# Minibinder design against a DUF1203 domain-containing protein

Target sequence, which may be one domain of the protein: MSTIRFIAMPTTLARHYQAGGPDANGQTPESQISDGDGVPCRHCLQNVKAGDKYLILSHRPFPAPQPYAETGPIFLHADECERYGETAEMPEMFRESRDYILRGYSCQDRIVYGTGGVIKTDDILDRAEELLKRDDVAYVHMRSARNNCFQCRIELP

Starting binder: QRSLDDVREVVLQFFRENAPPAGGEVDYDSPHETAASIAFYLQQRGGIRNVTPQLVLQFVKEKKENGRPDSLEAFAEALEKFLRENQ

All structures and binding outcomes described here came from computation, and none was measured.

## Design 1: D27->E/F40->N

In the starting binder, loop residue D27 rested against target R146, and F40 in helix 2 lay on target I56, L57, S58 and P73. The pair of replacements was predicted to impair binding severely, and the parent was kept. The model could not place the variant reliably. A small amide would probably cover that largely nonpolar patch less well than a phenyl ring, although the change at 27 may also have contributed.

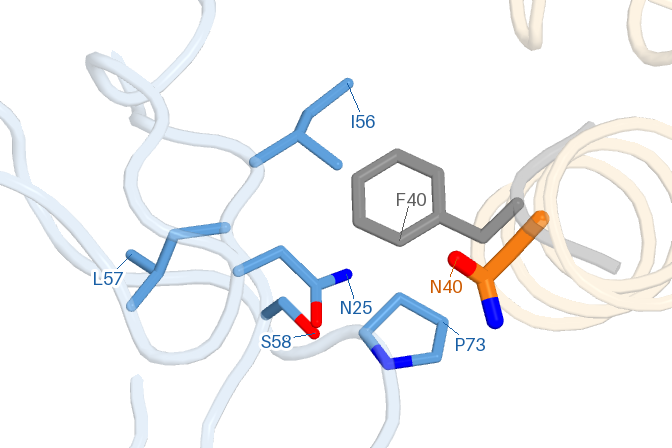
F40->N near target N25, I56, L57, S58 and P73, with the old side chain in gray, the new one in orange and target residues in blue. In every panel, a dashed line is a polar contact in that particular model; some don't hold up in repeat predictions, and the text doesn't count them.

## Design 2: E25->P/P53->A

The binder's loop residue E25 formed a salt bridge with target R146, while P53 in helix 3 touched target E30 and I56. The design was level with the parent by the score and was not adopted.

P25 had no lasting contact with the target. A53 still touched I56, and its backbone hydrogen-bonded to E30, plausibly using the amide hydrogen that proline lacks. Binder F40 left I56 for target T71 and G72, and binder E33 lost its salt bridge to target R42. Gains and losses may have offset each other.

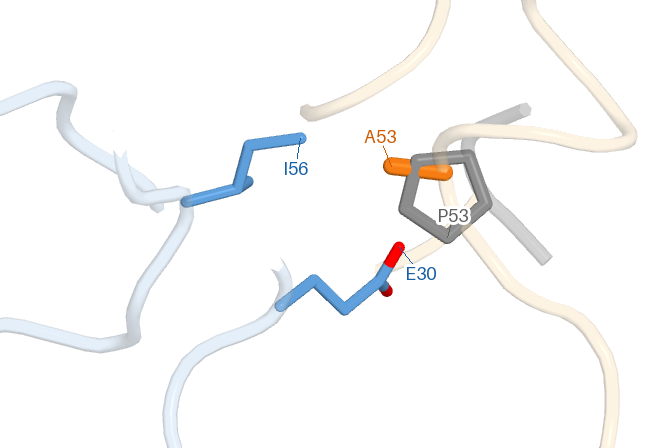
P53->A beside target E30 and I56.

## Design 3: A22->N/S37->N

Both replacements enlarged small binder residues: A22 in the loop, which touched target R146, and S37 in helix 2, which touched target N147. Together they were computed to be highly unfavorable, so the parent stayed. No trustworthy complex emerged. Either site may have lacked room for asparagine, but their effects could not be separated.

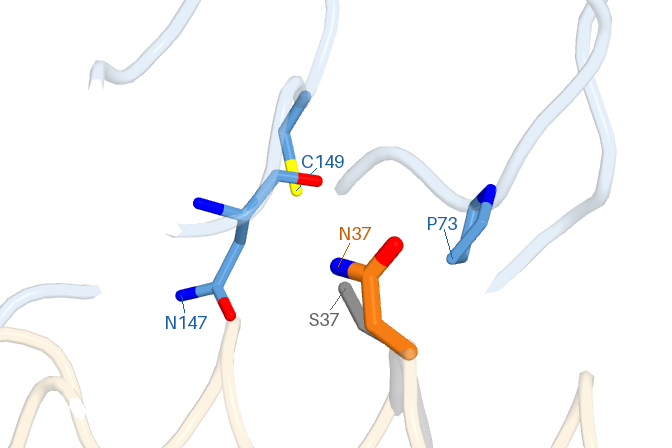
S37->N with target P73, N147 and C149.

## Design 4: K64->E

K64, in the binder's helix 3, made a salt bridge with target D37. Reversing its charge left predicted binding essentially unchanged, and the lysine was retained.

E64 made no persistent target contact. Binder E33 gained contact with target P40 and lost its hydrogen bond to target S144, while binder H32 parted from target Y54. The K64 salt bridge apparently added little, as is common for ion pairs exposed to water.

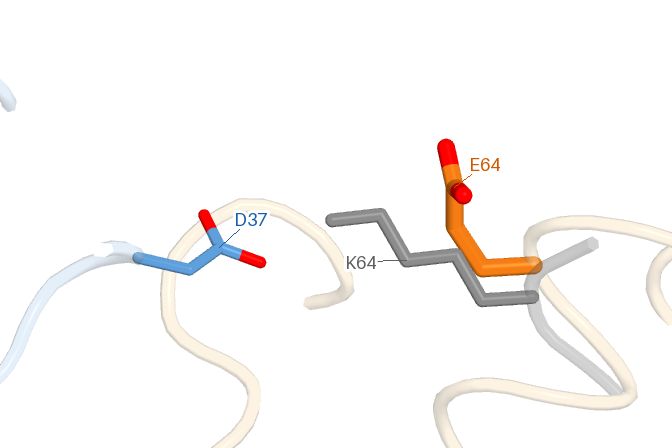
K64->E near target D37.

## Design 5: E33->N/K61->R

E33, in the binder's helix 2, formed a salt bridge with target R42, hydrogen-bonded to S144 and Q151, and touched F75 and C149. K61 in helix 3 paired with target D35. This design was far inferior to the parent by the score and was dropped.

Its position on the target was uncertain. Arginine preserved the charge at 61, whereas asparagine removed both charge and reach at 33. That made E33->N the likelier cause, though it was not tested alone.

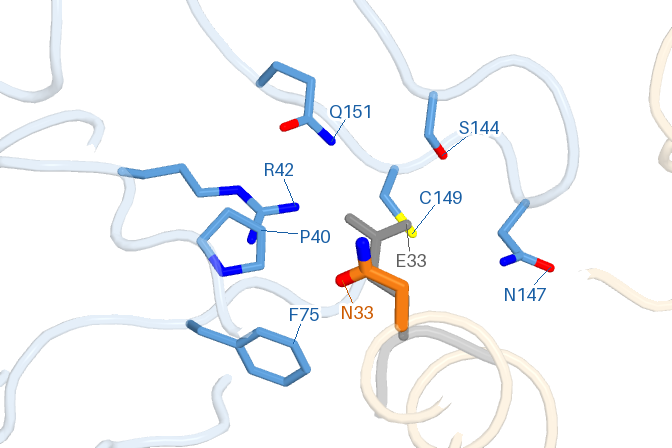
E33->N among target P40, R42, F75, S144, N147, C149 and Q151.

## Design 6: D27->E/A36->F

The binder's D27, next to target R146, was lengthened, and A36 in helix 2, which sat against target P73 and F75, received an aromatic ring. Binding was predicted to be greatly impaired, and the parent remained.

The model found no convincing arrangement. A ring at 36 may have crowded the helix away from the target. However, D27->E also appeared in design 1 and could have accounted for both results.

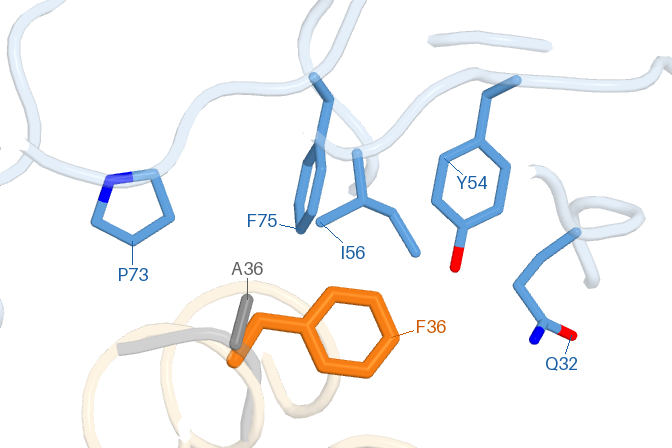
A36->F with target Q32, Y54, I56, P73 and F75.

## Design 7: D27->R

Here the binder's D27, lying against target R146, was replaced on its own. The change was computed to be strongly unfavorable and was discarded.

No reliable complex was obtained. A long cation beside R146 could have caused repulsion or crowding. Since the designs with glutamate here also fared poorly, the position may have depended on aspartate's short shape as well as its charge.

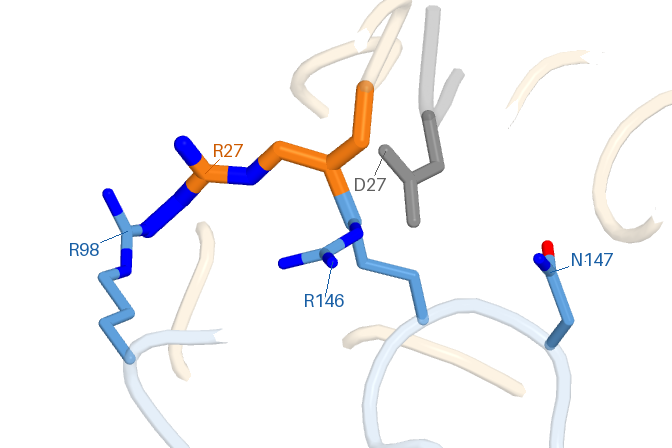
D27->R near target R98, R146 and N147.

## Design 8: Q54->L

Q54 in the binder's helix 3 leaned on target Q32. With leucine there, the design was comparable to the parent by the score and was not carried forward. L54 touched the same residue, suggesting that this contact did not need a polar side chain.

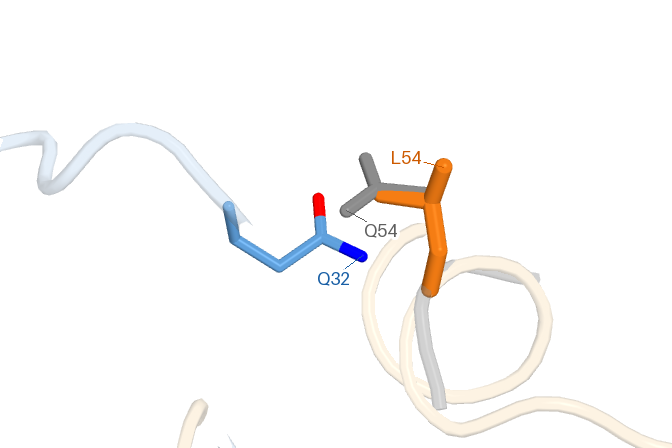
Q54->L beside target Q32.

## Design 9: E33->L/K61->Y

These replacements removed the binder's E33 carboxylate, which engaged target R42, S144 and Q151, and the K61 charge that paired with target D35. The computed effect was very unfavorable, leaving the parent in place.

The binding geometry could not be established. Leucine cannot make glutamate's side-chain hydrogen bonds, and tyrosine cannot replace lysine in a salt bridge, so either loss may have mattered.

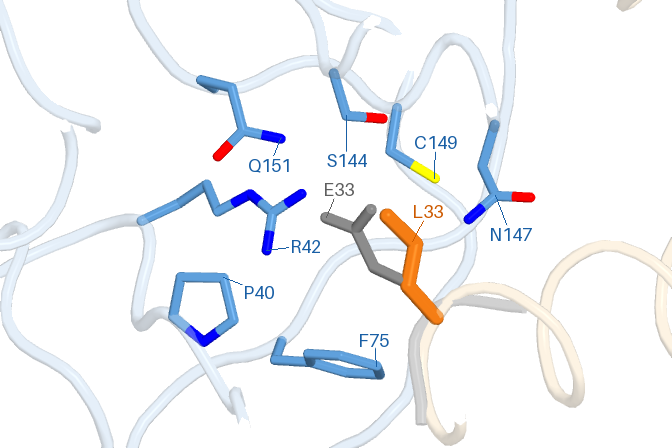
E33->L, with the variant laid onto the parent's pose, among target P40, R42, F75, S144, N147, C149 and Q151.

## Design 10: A19->S/H32->K

A19 in the binder's helix 1 touched target R146. H32 in helix 2 hydrogen-bonded to target D35 and Y54 and also lay against V39 and F75. The combination was predicted to improve binding, and it became the parent.

S19 only grazed R146. K32 formed a salt bridge with D35, hydrogen-bonded to the backbone of target D37, and kept contact with V39 and F75. Binder N18 and P20 reached target N148 and V118, respectively. Meanwhile, binder P31 left D37, and E33 lost its bonds to target R42 and Q151. Lysine probably suited this site by laying its carbon chain on nonpolar residues and ending near an acid, but neither replacement was isolated.

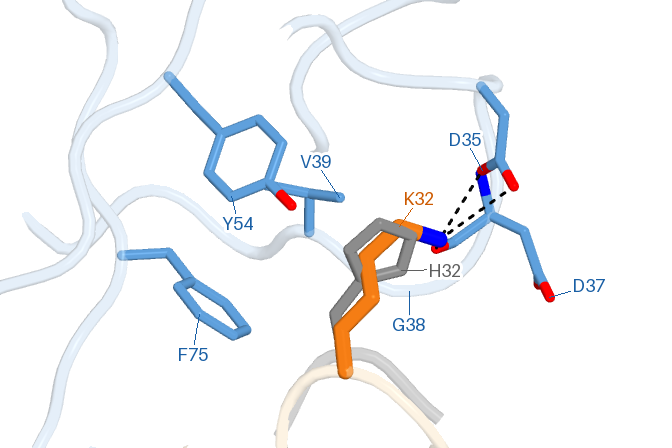
H32->K with target D35, D37, G38, V39, Y54 and F75.

## Design 11: Q44->L

Q44 in the binder's helix 2 rested on target N25. Leucine at this position was inferior by the score, so design 10 remained the parent.

L44 still touched N25, while binder Q54 lost contact with target Q32. An amide may have suited this polar neighbor better, although the contacts offered no clear explanation.

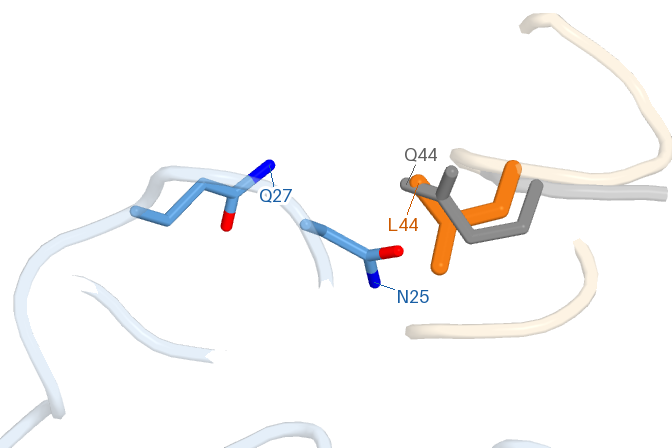
Q44->L near target N25 and Q27.

## Design 12: T34->F/S37->A

Two hydroxyl groups were removed from the binder's helix 2: that of T34, a residue hydrogen-bonded to target N147, and that of S37, which also touched N147. This was computed to be unfavorable and was not kept.

F34 hardly reached N147, and A37 lay against target P73. Binder E33 lost hydrogen bonds to target S144 and N147, and binder N18 left target N148. In exchange, E33 touched target P40 and regained R42, while binder D27 hydrogen-bonded to N147. The rearranged polar network around N147 was apparently a poorer fit.

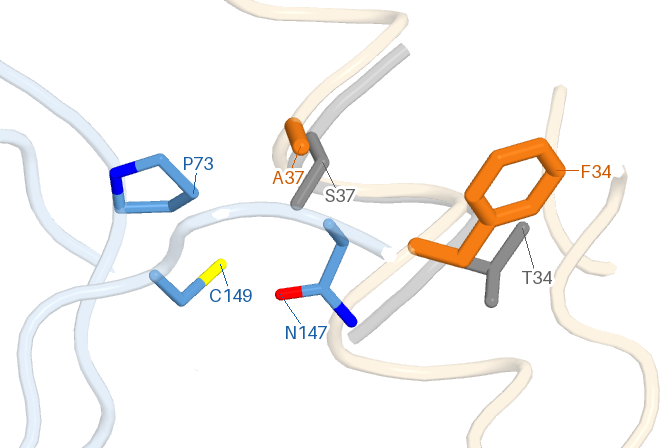
T34->F/S37->A with target P73, N147 and C149.

## Design 13: P21->M

In the parent, the binder's loop residue P21 only brushed target V118. Methionine was superior by the score, and this design became the parent.

M21 settled against V118, while neighboring P20 lost its contact there. The longer, flexible side chain probably covered this nonpolar surface better than proline could.

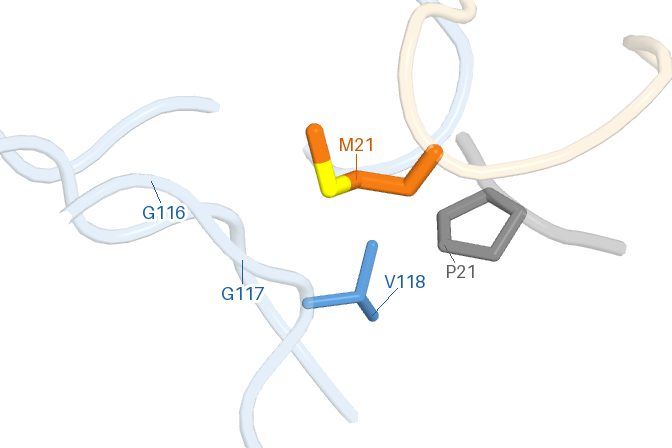
P21->M beside target G116, G117 and V118.

## Design 14: D27->N/E33->D

The binder's D27 touched target R146, and E33 now hydrogen-bonded to target S144 and N147 while contacting F75 and C149. Neutralizing the first and shortening the second was predicted to impair binding sharply, and the parent was retained.

The model gave no dependable placement. These conservative replacements suggested a strict need for charge at 27, for reach at 33, or for both.

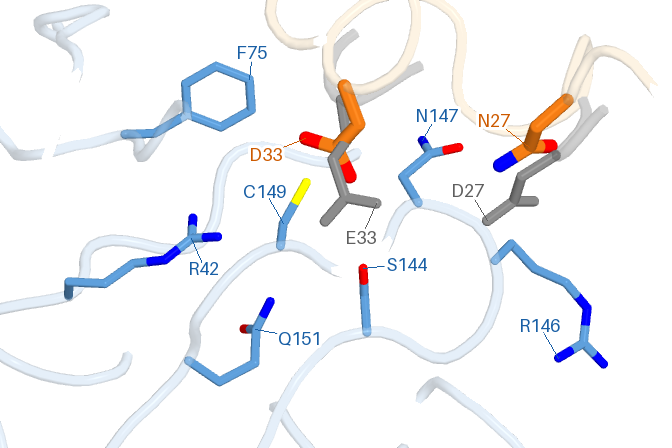
D27->N/E33->D with target R42, F75, S144, R146, N147, C149 and Q151.

## Design 15: F14->Y/P20->G

F14 in the binder's helix 1 made only marginal contact with target N147, and loop residue P20 had no consistent target partner. The pair was computed to be favorable and was carried forward as the parent.

Y14 hydrogen-bonded to N147. G20 remained without a stable partner, but binder M21 now also reached target I101, and binder A22 lay against target A145 and R146. The added hydroxyl and a more flexible loop could each have helped.

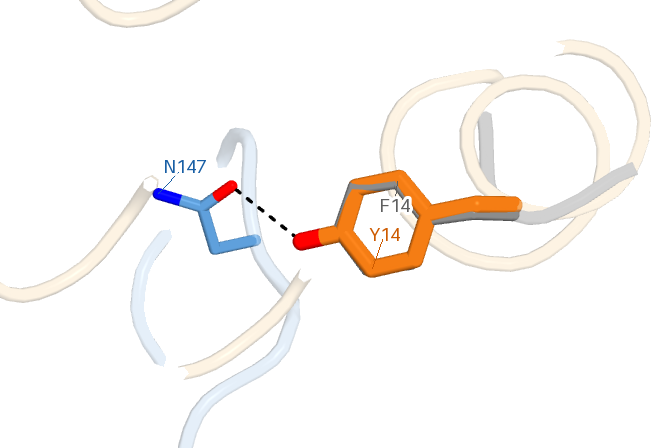
F14->Y beside target N147.

## Design 16: N18->D/E33->Y

N18 in the binder's helix 1 touched target N147 and N148. E33 hydrogen-bonded to target S144, N147 and Q151 and contacted C149. The variant was much inferior by the score, and design 15 stayed the parent.

No credible complex was predicted. As with asparagine, leucine and aspartate, tyrosine probably could not reproduce glutamate's combination of reach and charge. The new charge at 18 may have contributed too.

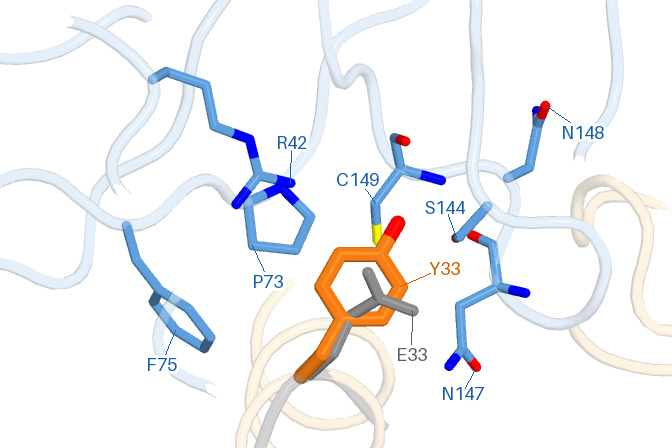
E33->Y, with the variant laid onto the parent's pose, among target R42, P73, F75, S144, N147, N148 and C149.

## Design 17: M21->S/A36->W

The binder's M21 lay across target I101, G117 and V118, and A36 touched target P73. Shrinking one and enlarging the other was predicted to impair binding greatly, so neither replacement was kept.

S21 scarcely met V118, while W36 contacted target E30, I56 and P73. Binder N18 left target N147 and hydrogen-bonded to N148, binder G20 made a backbone hydrogen bond with target A145, and binder S19 lost its hold on target R146. Lost nonpolar contact at 21, crowding at 36, or both probably outweighed the new interactions.

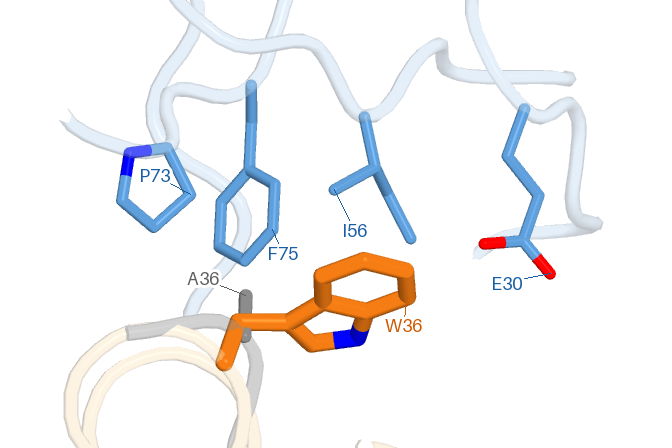
A36->W with target E30, I56, P73 and F75.

## The resulting binder

Design 15 was the best overall, carrying F14->Y/A19->S/P20->G/P21->M/H32->K. It was far superior to the starting binder by the score, and its interface was predicted with confidence.

Final sequence: QRSLDDVREVVLQYFRENSGMAGGEVDYDSPKETAASIAFYLQQRGGIRNVTPQLVLQFVKEKKENGRPDSLEAFAEALEKFLRENQ

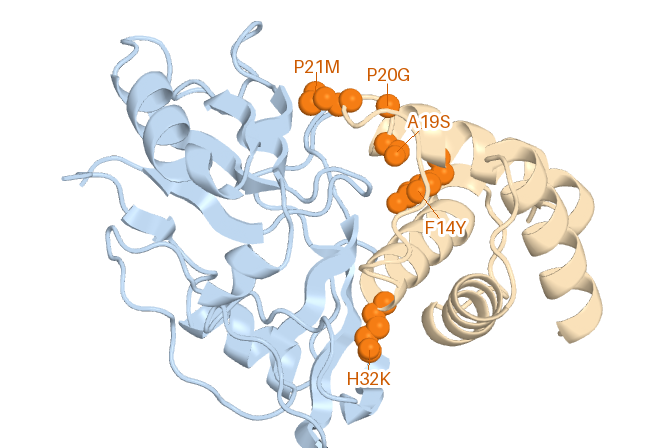
The whole final complex, with the target in pale blue, the binder in pale orange and side chains that differ from the start as orange spheres.

## What the predictions favored for this target

The predictions favored polar partners around the target's S144 to Q151 segment. Binder Y14, E33 and T34 hydrogen-bonded to N147, with E33 also reaching S144 and Q151. Target R146 was met by binder S19, A22, E25 and D27. Aspartate at 27 and glutamate at 33 looked the most important to preserve: every design that changed either was computed to be highly unfavorable, although only D27->R was tested alone.

Elsewhere, the favored design placed a long nonpolar side chain, M21, on target I101 and V118, and an aromatic one, F40, on target I56, L57, S58 and P73. It kept binder positions 36 and 37 small beside P73, and used lysines at 32 and 61 against target D35. Binder positions 54 and 64 tolerated the replacements tried, as did 25 and 53 together.

The predictions argued against arginine at binder position 27 and leucine at 44. With less certainty, because the replacements came in pairs, they also disfavored large rings at 36, small polar residues at 21 or 40, and loss of the hydroxyls at 34 and 37.